User: A lone tryptophan sits in a loop of my target, a bacterial phasin protein. How does this 68-residue minibinder meet it?

Target: METAKLAKQTLAFQKTMFDNSYNAMLMVQDQSEKVLNSYLDQLPWVTEESKSSLKSSIDMAKQARDDFKKAVEDGFAKFEELIEEK

Starting binder: SDELRKIVKILRGEVRIYEGVVKQLEKDLKEAEDSGDMSKIAIKYIAALKEYISALEGVIEKIEAMIN

Co-folded model of the target and the binder:
Amino acid sequence: METAKLAKQTLAFQKTMFDNSYNAMLMVQDQSEKVLNSYLDQLPWVTEESKSSLKSSIDMAKQARDDFKKAVEDGFAKFEELIEEK
Amino acid sequence: SDELRKIVKILRGEVRIYEGVVKQLEKDLKEAEDSGDMSKIAIKYIAALKEYISALEGVIEKIEAMIN
């Protein structure tokens, strides 16, 4: 009973820490992407094909980042469910 | 090109961080004798991190190709 309460408190703390870390990561990556796009527009040797290919890779990375967040959130939800059952 | 190198350095730092997390999670999973729901959660988390690392490495490759 006290172990279950401690586990629940630890989980809530870890969830908060993850949310804060993830949001900080998003801010850095979004700013880096803006800087990258602005800089690439200034490079005459970078073709539109190269920019399009890079954009596709960034979009794939953003999707993988989302999938990672969802996997973590699903893990938190499942762990919380297991604690609540006993 | 200096700006591109700074961006690559940031992305490589992120790759290193997540590779460390994967290595630690795989070690924890190997040492745990839990084959239930917690192991399944860890396996999914590891797989998602590996996909994210691979996607980041793809972005790095494309940016590096733009550096003269």

Model: The end of the binder's second helix lies against that tryptophan, W45. The rest of that helix runs along the target's helices to L82, while the first helix meets target residues from M25 to Y39. All structures and binding outcomes here come from computation, not experiment.

User: What does S1H+K44Q+L49W do to the binder?

Model: This mutant is predicted to bind worse. Originally, S1 hydrogen-bonds to target Y39 through the backbone, K44 grazes target A71, and L49 rests on target F68. Tryptophan may crowd F68, but no reliable pose emerges to show it.

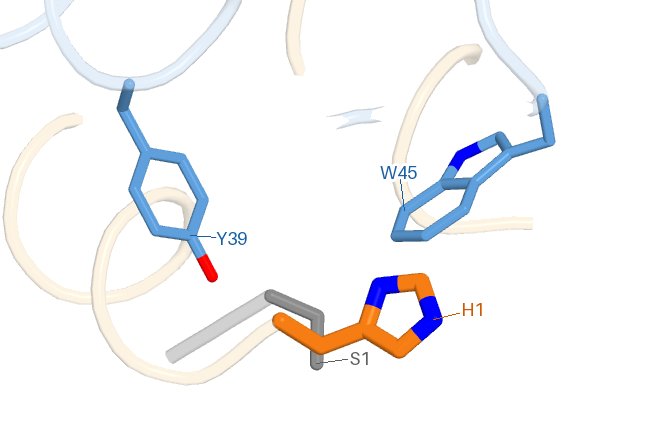
S1H near target Y39 and W45, with the old side chain gray, the new one orange and target residues blue. The close-ups each come from a single predicted structure, whose polar contacts are dashed; the description keeps to bonds found in a majority of the models.

User: And L49D+M66Y?

Model: The predicted effect is strongly negative, again with an uncertain pose. Aspartate would put a charge against target F68, and rigid tyrosine may not fit where flexible M66 nestles among target L40, V46, S50 and L54.

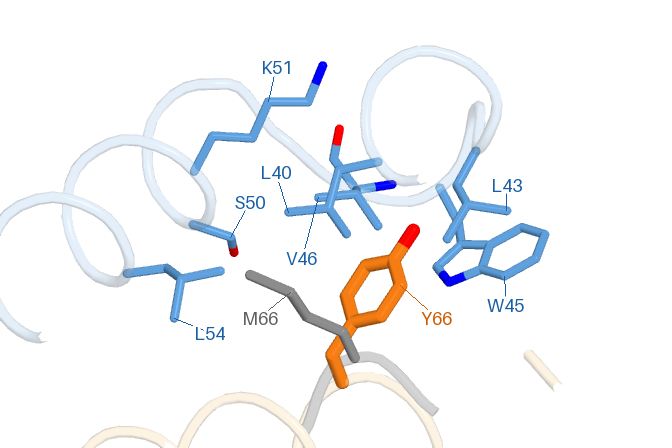
M66Y overlaid on the earlier pose, near target L40, V46, S50 and L54.

User: What about I41V+A48H?

Model: It is expected to hurt badly. Valine shortens the side chain lying against target K78, and histidine adds a ring beside target F68. Without a dependable pose, neither can be singled out.

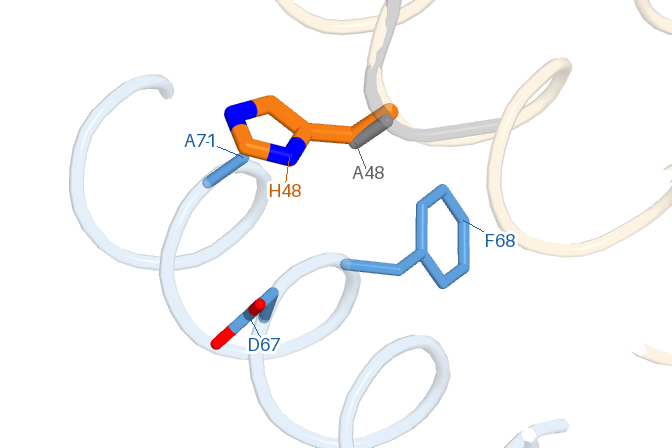
A48H beside target D67, F68 and A71.

User: How does D2N+M38L+A55G fare?

Model: It is computed to be unfavorable. Position 2 still only brushes target Y39. L38 keeps target F79 but loses the L82 that methionine reaches, and G55 hardly meets target A61, which alanine covers. Thinner packing may be responsible, and the starting design remains the running best.

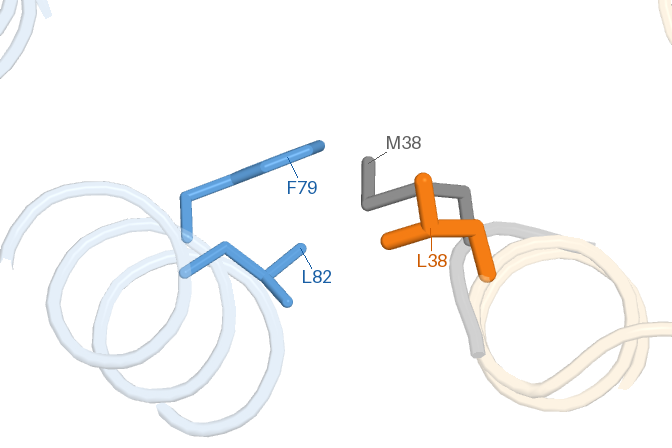
M38L with target F79 and L82.

User: What happens with D37P+Y52F?

Model: This mutant is predicted to bind better and becomes the running best. P37 trades a salt bridge with target K78 for packing against target L82. F52 keeps target M25, A64 and R65 but gives up the hydrogen bond to Q29. Proline may suit the start of the second helix, though the pair's contributions cannot be separated.

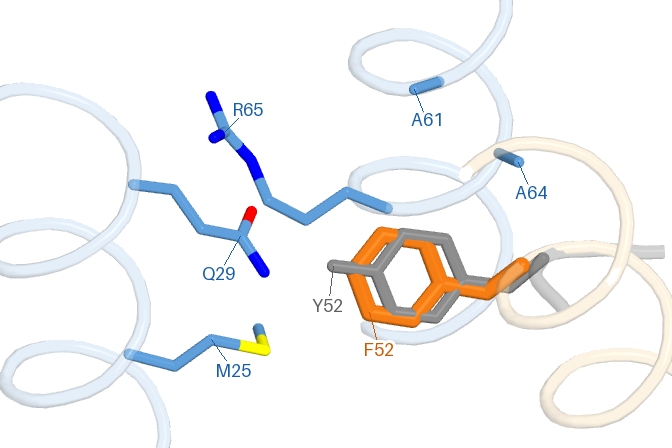
Y52F among target M25, Q29, A61, A64 and R65.

User: And Y45R on top of that?

Model: The predicted effect is positive, so R45 carries forward. Tyrosine lies against target A71, V72 and G75 and hydrogen-bonds to the V72 backbone, whereas arginine keeps only the packing on V72. These contacts do not explain the gain.

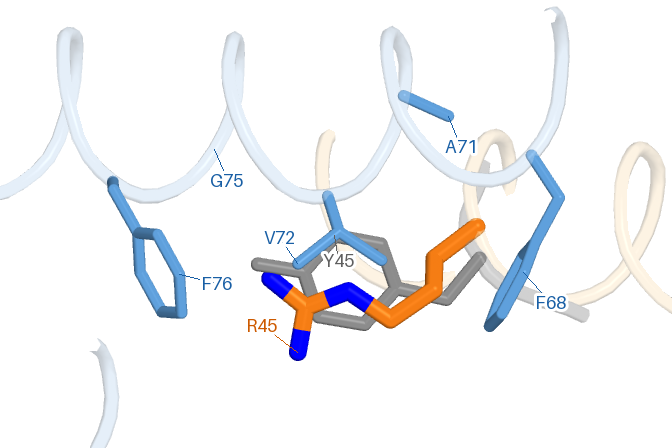
Y45R near target F68, A71, V72, G75 and F76.

User: What does I10V+P37E do?

Model: It is computed to be highly unfavorable. I10 skims target V28 and S32, and valine skims only S32. E37 rests on target L82, which proline now just grazes, and forms no salt bridge with nearby K78. Such small shifts leave the size of the loss unexplained.

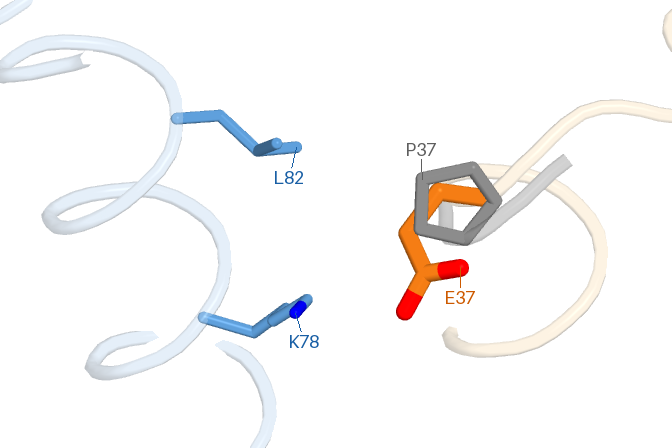
P37E with target K78 and L82.

User: And S1R+M66G?

Model: This mutant is predicted to bind much worse, with no trustworthy pose. S1's bond to target Y39 uses the backbone, which arginine also has. Glycine, however, removes the side chain resting on target V46, S50 and L54, making it the likelier cause.

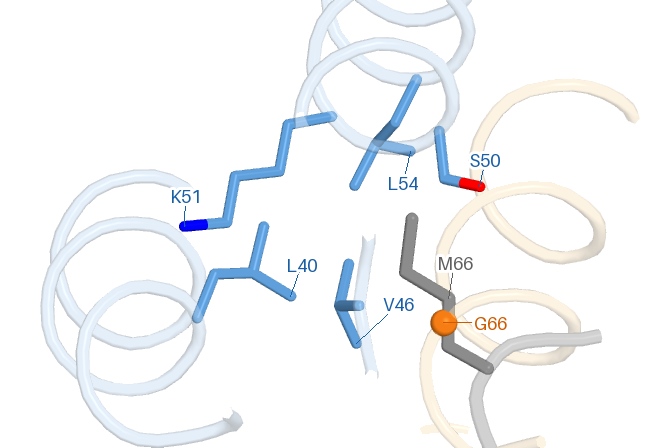
M66G placed on the earlier pose, with target L40, V46, S50, K51 and L54.

User: How about E14Q+A48R+F52Y?

Model: It is expected to help, and all three substitutions enter the running best. Q14 keeps the hydrogen bond to target Q29 and adds packing there, while Y52 restores its own bond to Q29. R48 extends alanine's contact with target F68 to D67 and A71, plausibly because its long stem can lie along the helix. The credit belongs to the set.

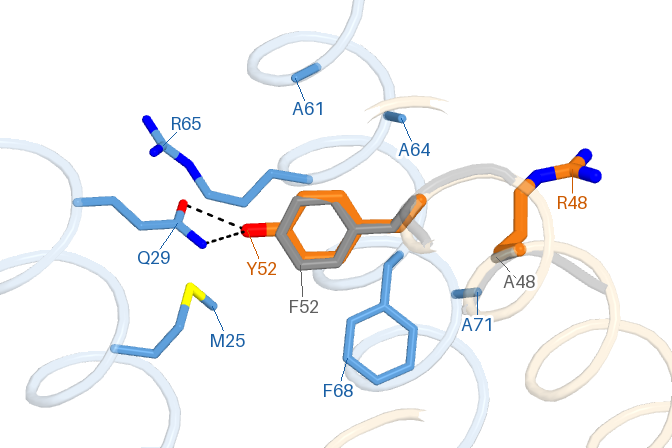
F52Y and A48R with target M25, Q29, A64, R65, F68 and A71.

User: What comes of Y52L+N68A?

Model: The predicted effect is sharply negative. L52 still meets target A64 and R65 but loses M25 and the bond to Q29. At the binder's tail, alanine lets go of target W45. Both side chains may simply be too short.

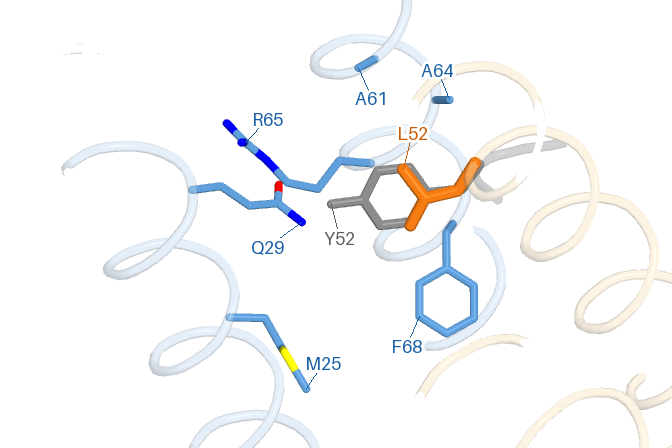
Y52L among target M25, Q29, A61, A64, R65 and F68.

User: And Q14E+R45Y+R48G?

Model: It is expected to hurt greatly, and the pose is unresolved. The substitutions alter the binder's contacts with target Q29 and the patch around F68. Since E14 and Y45 both occur in earlier docked designs, suspicion falls on G48, which removes a side chain and may loosen the helix.

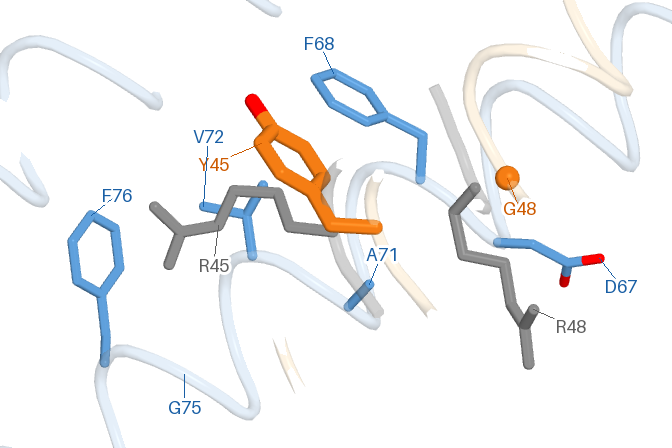
R45Y and R48G near target D67, F68, A71 and V72.

User: What does V59N do alone?

Model: It is predicted to bind far worse. Valine sits against target S57 and I58. The mutant has no convincing pose, but a polar amide probably pays for shedding water beside that isoleucine.

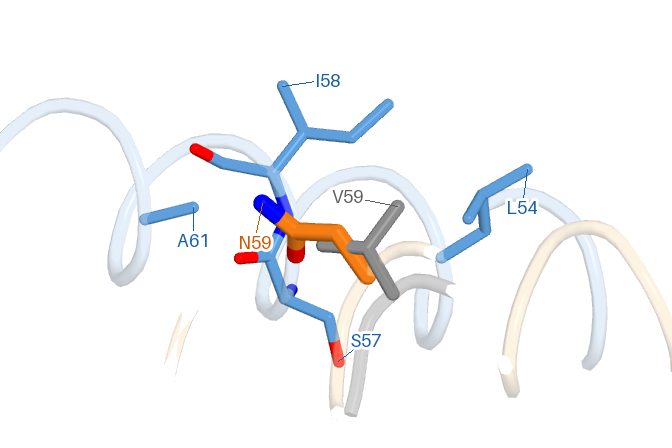
V59N superimposed on the earlier pose, with target L54, S57, I58 and A61.

User: And Q14V+Y18T+V59M?

Model: It is computed to be very unfavorable, with no settled pose. V14 cannot make glutamine's hydrogen bond to target Q29, T18 removes a ring that meets target M25 in the starting design, and M59 may be too long beside target I58. Any of these could contribute.

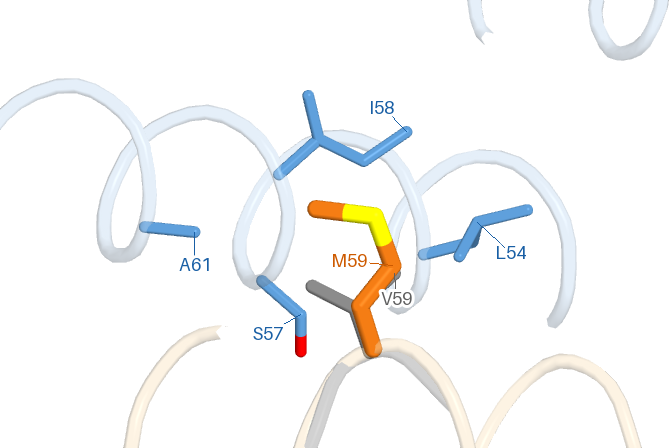
V59M laid onto the earlier pose, with target L54, S57, I58 and A61.

User: What about D2Q?

Model: The predicted effect is neutral, so D2 stays. Aspartate only brushes target Y39 and glutamine makes no lasting contact, suggesting that this position lies outside the working interface.

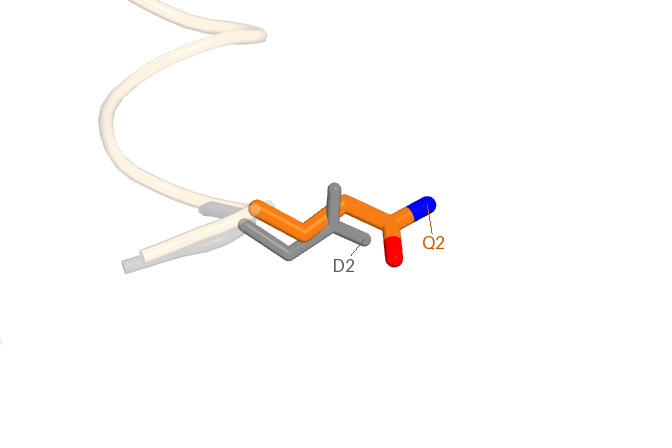
D2Q, with no target residue close enough to draw.

User: How does E3P+G58V fare?

Model: This mutant is predicted to bind better and takes over as the running best. P3 rests on target Y39 as glutamate does, and V58 grazes target S57, where glycine has no steady contact. Elsewhere, binder Q14 and I17 gain target M25 as Y52 loses it, and S1's bond to target Y39 disappears. Proline near a helix start and the removal of a mid-helix glycine may both steady the binder.

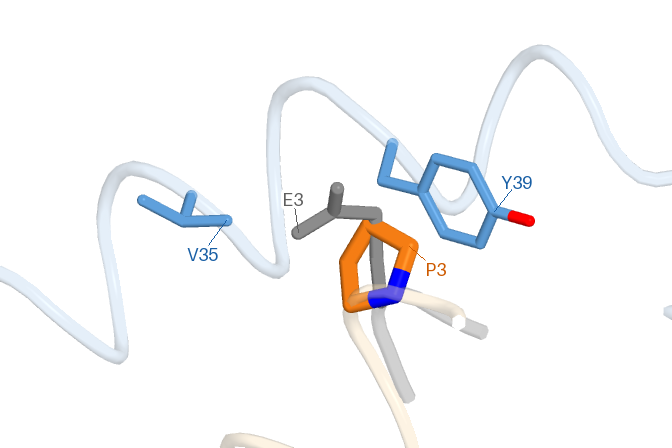
E3P with target V35 and Y39.

User: And L4F+P37N?

Model: It is expected to hurt, so neither substitution is kept. F4 spreads from target Y39 onto L36, L40 and L43, but N37 loses proline's contact with target K78. Binder M66 also leaves target L40, and binder N68 leaves target W45, so the larger ring may displace useful packing.

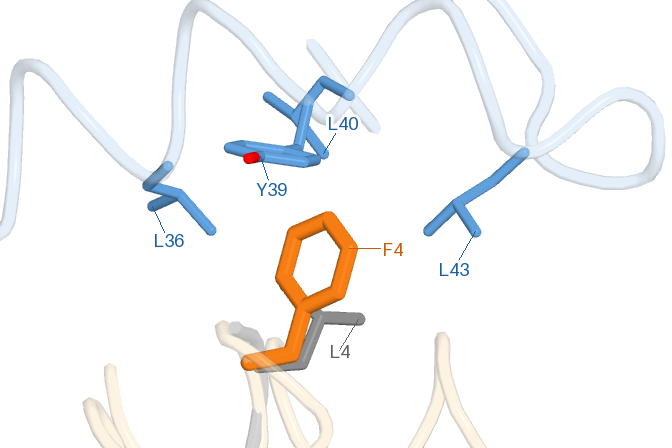
L4F among target L36, Y39, L40 and L43.

User: Which design comes out best overall?

Model: The one carrying E3P+E14Q+D37P+Y45R+A48R+G58V, with Y52 restored. It has a confidently modelled interface and is predicted to bind far better than the start.

Final binder: SDPLRKIVKILRGQVRIYEGVVKQLEKDLKEAEDSGPMSKIAIKRIARLKEYISALEVVIEKIEAMIN

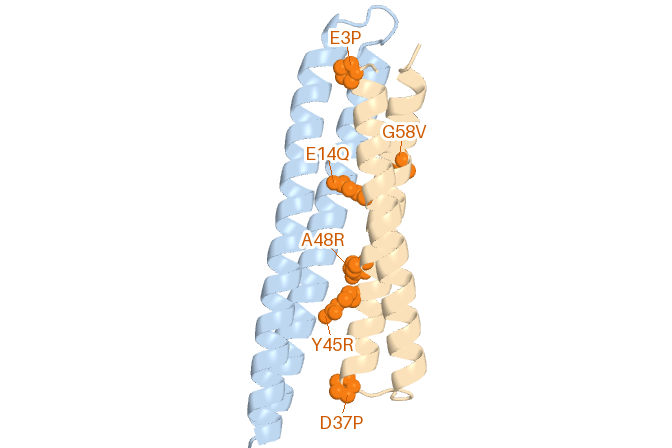
The final complex, with the target pale blue, the binder pale orange and side chains that differ from the start as orange spheres.

User: So what does this target want from a binder?

Model: The predictions favor a long, mostly nonpolar contact strip: binder L4 and I7 against target Y39 and L36, M38 against target F79 and L82, L49 against target F68, V59 against target I58, and I63 and M66 against target L54. Around it, they favor binder Q14 and Y52 hydrogen-bonding to target Q29, arginines at 45 and 48 along the target's F68 patch, and prolines at 3 and 37 near the helix starts.

They disfavor asparagine at binder position 59. Less certainly, since these substitutions come in groups, they disfavor glycine at 48, 55 or 66, a charge at 49, losing the ring at 52, and bulky rings at 4, 49 or 66.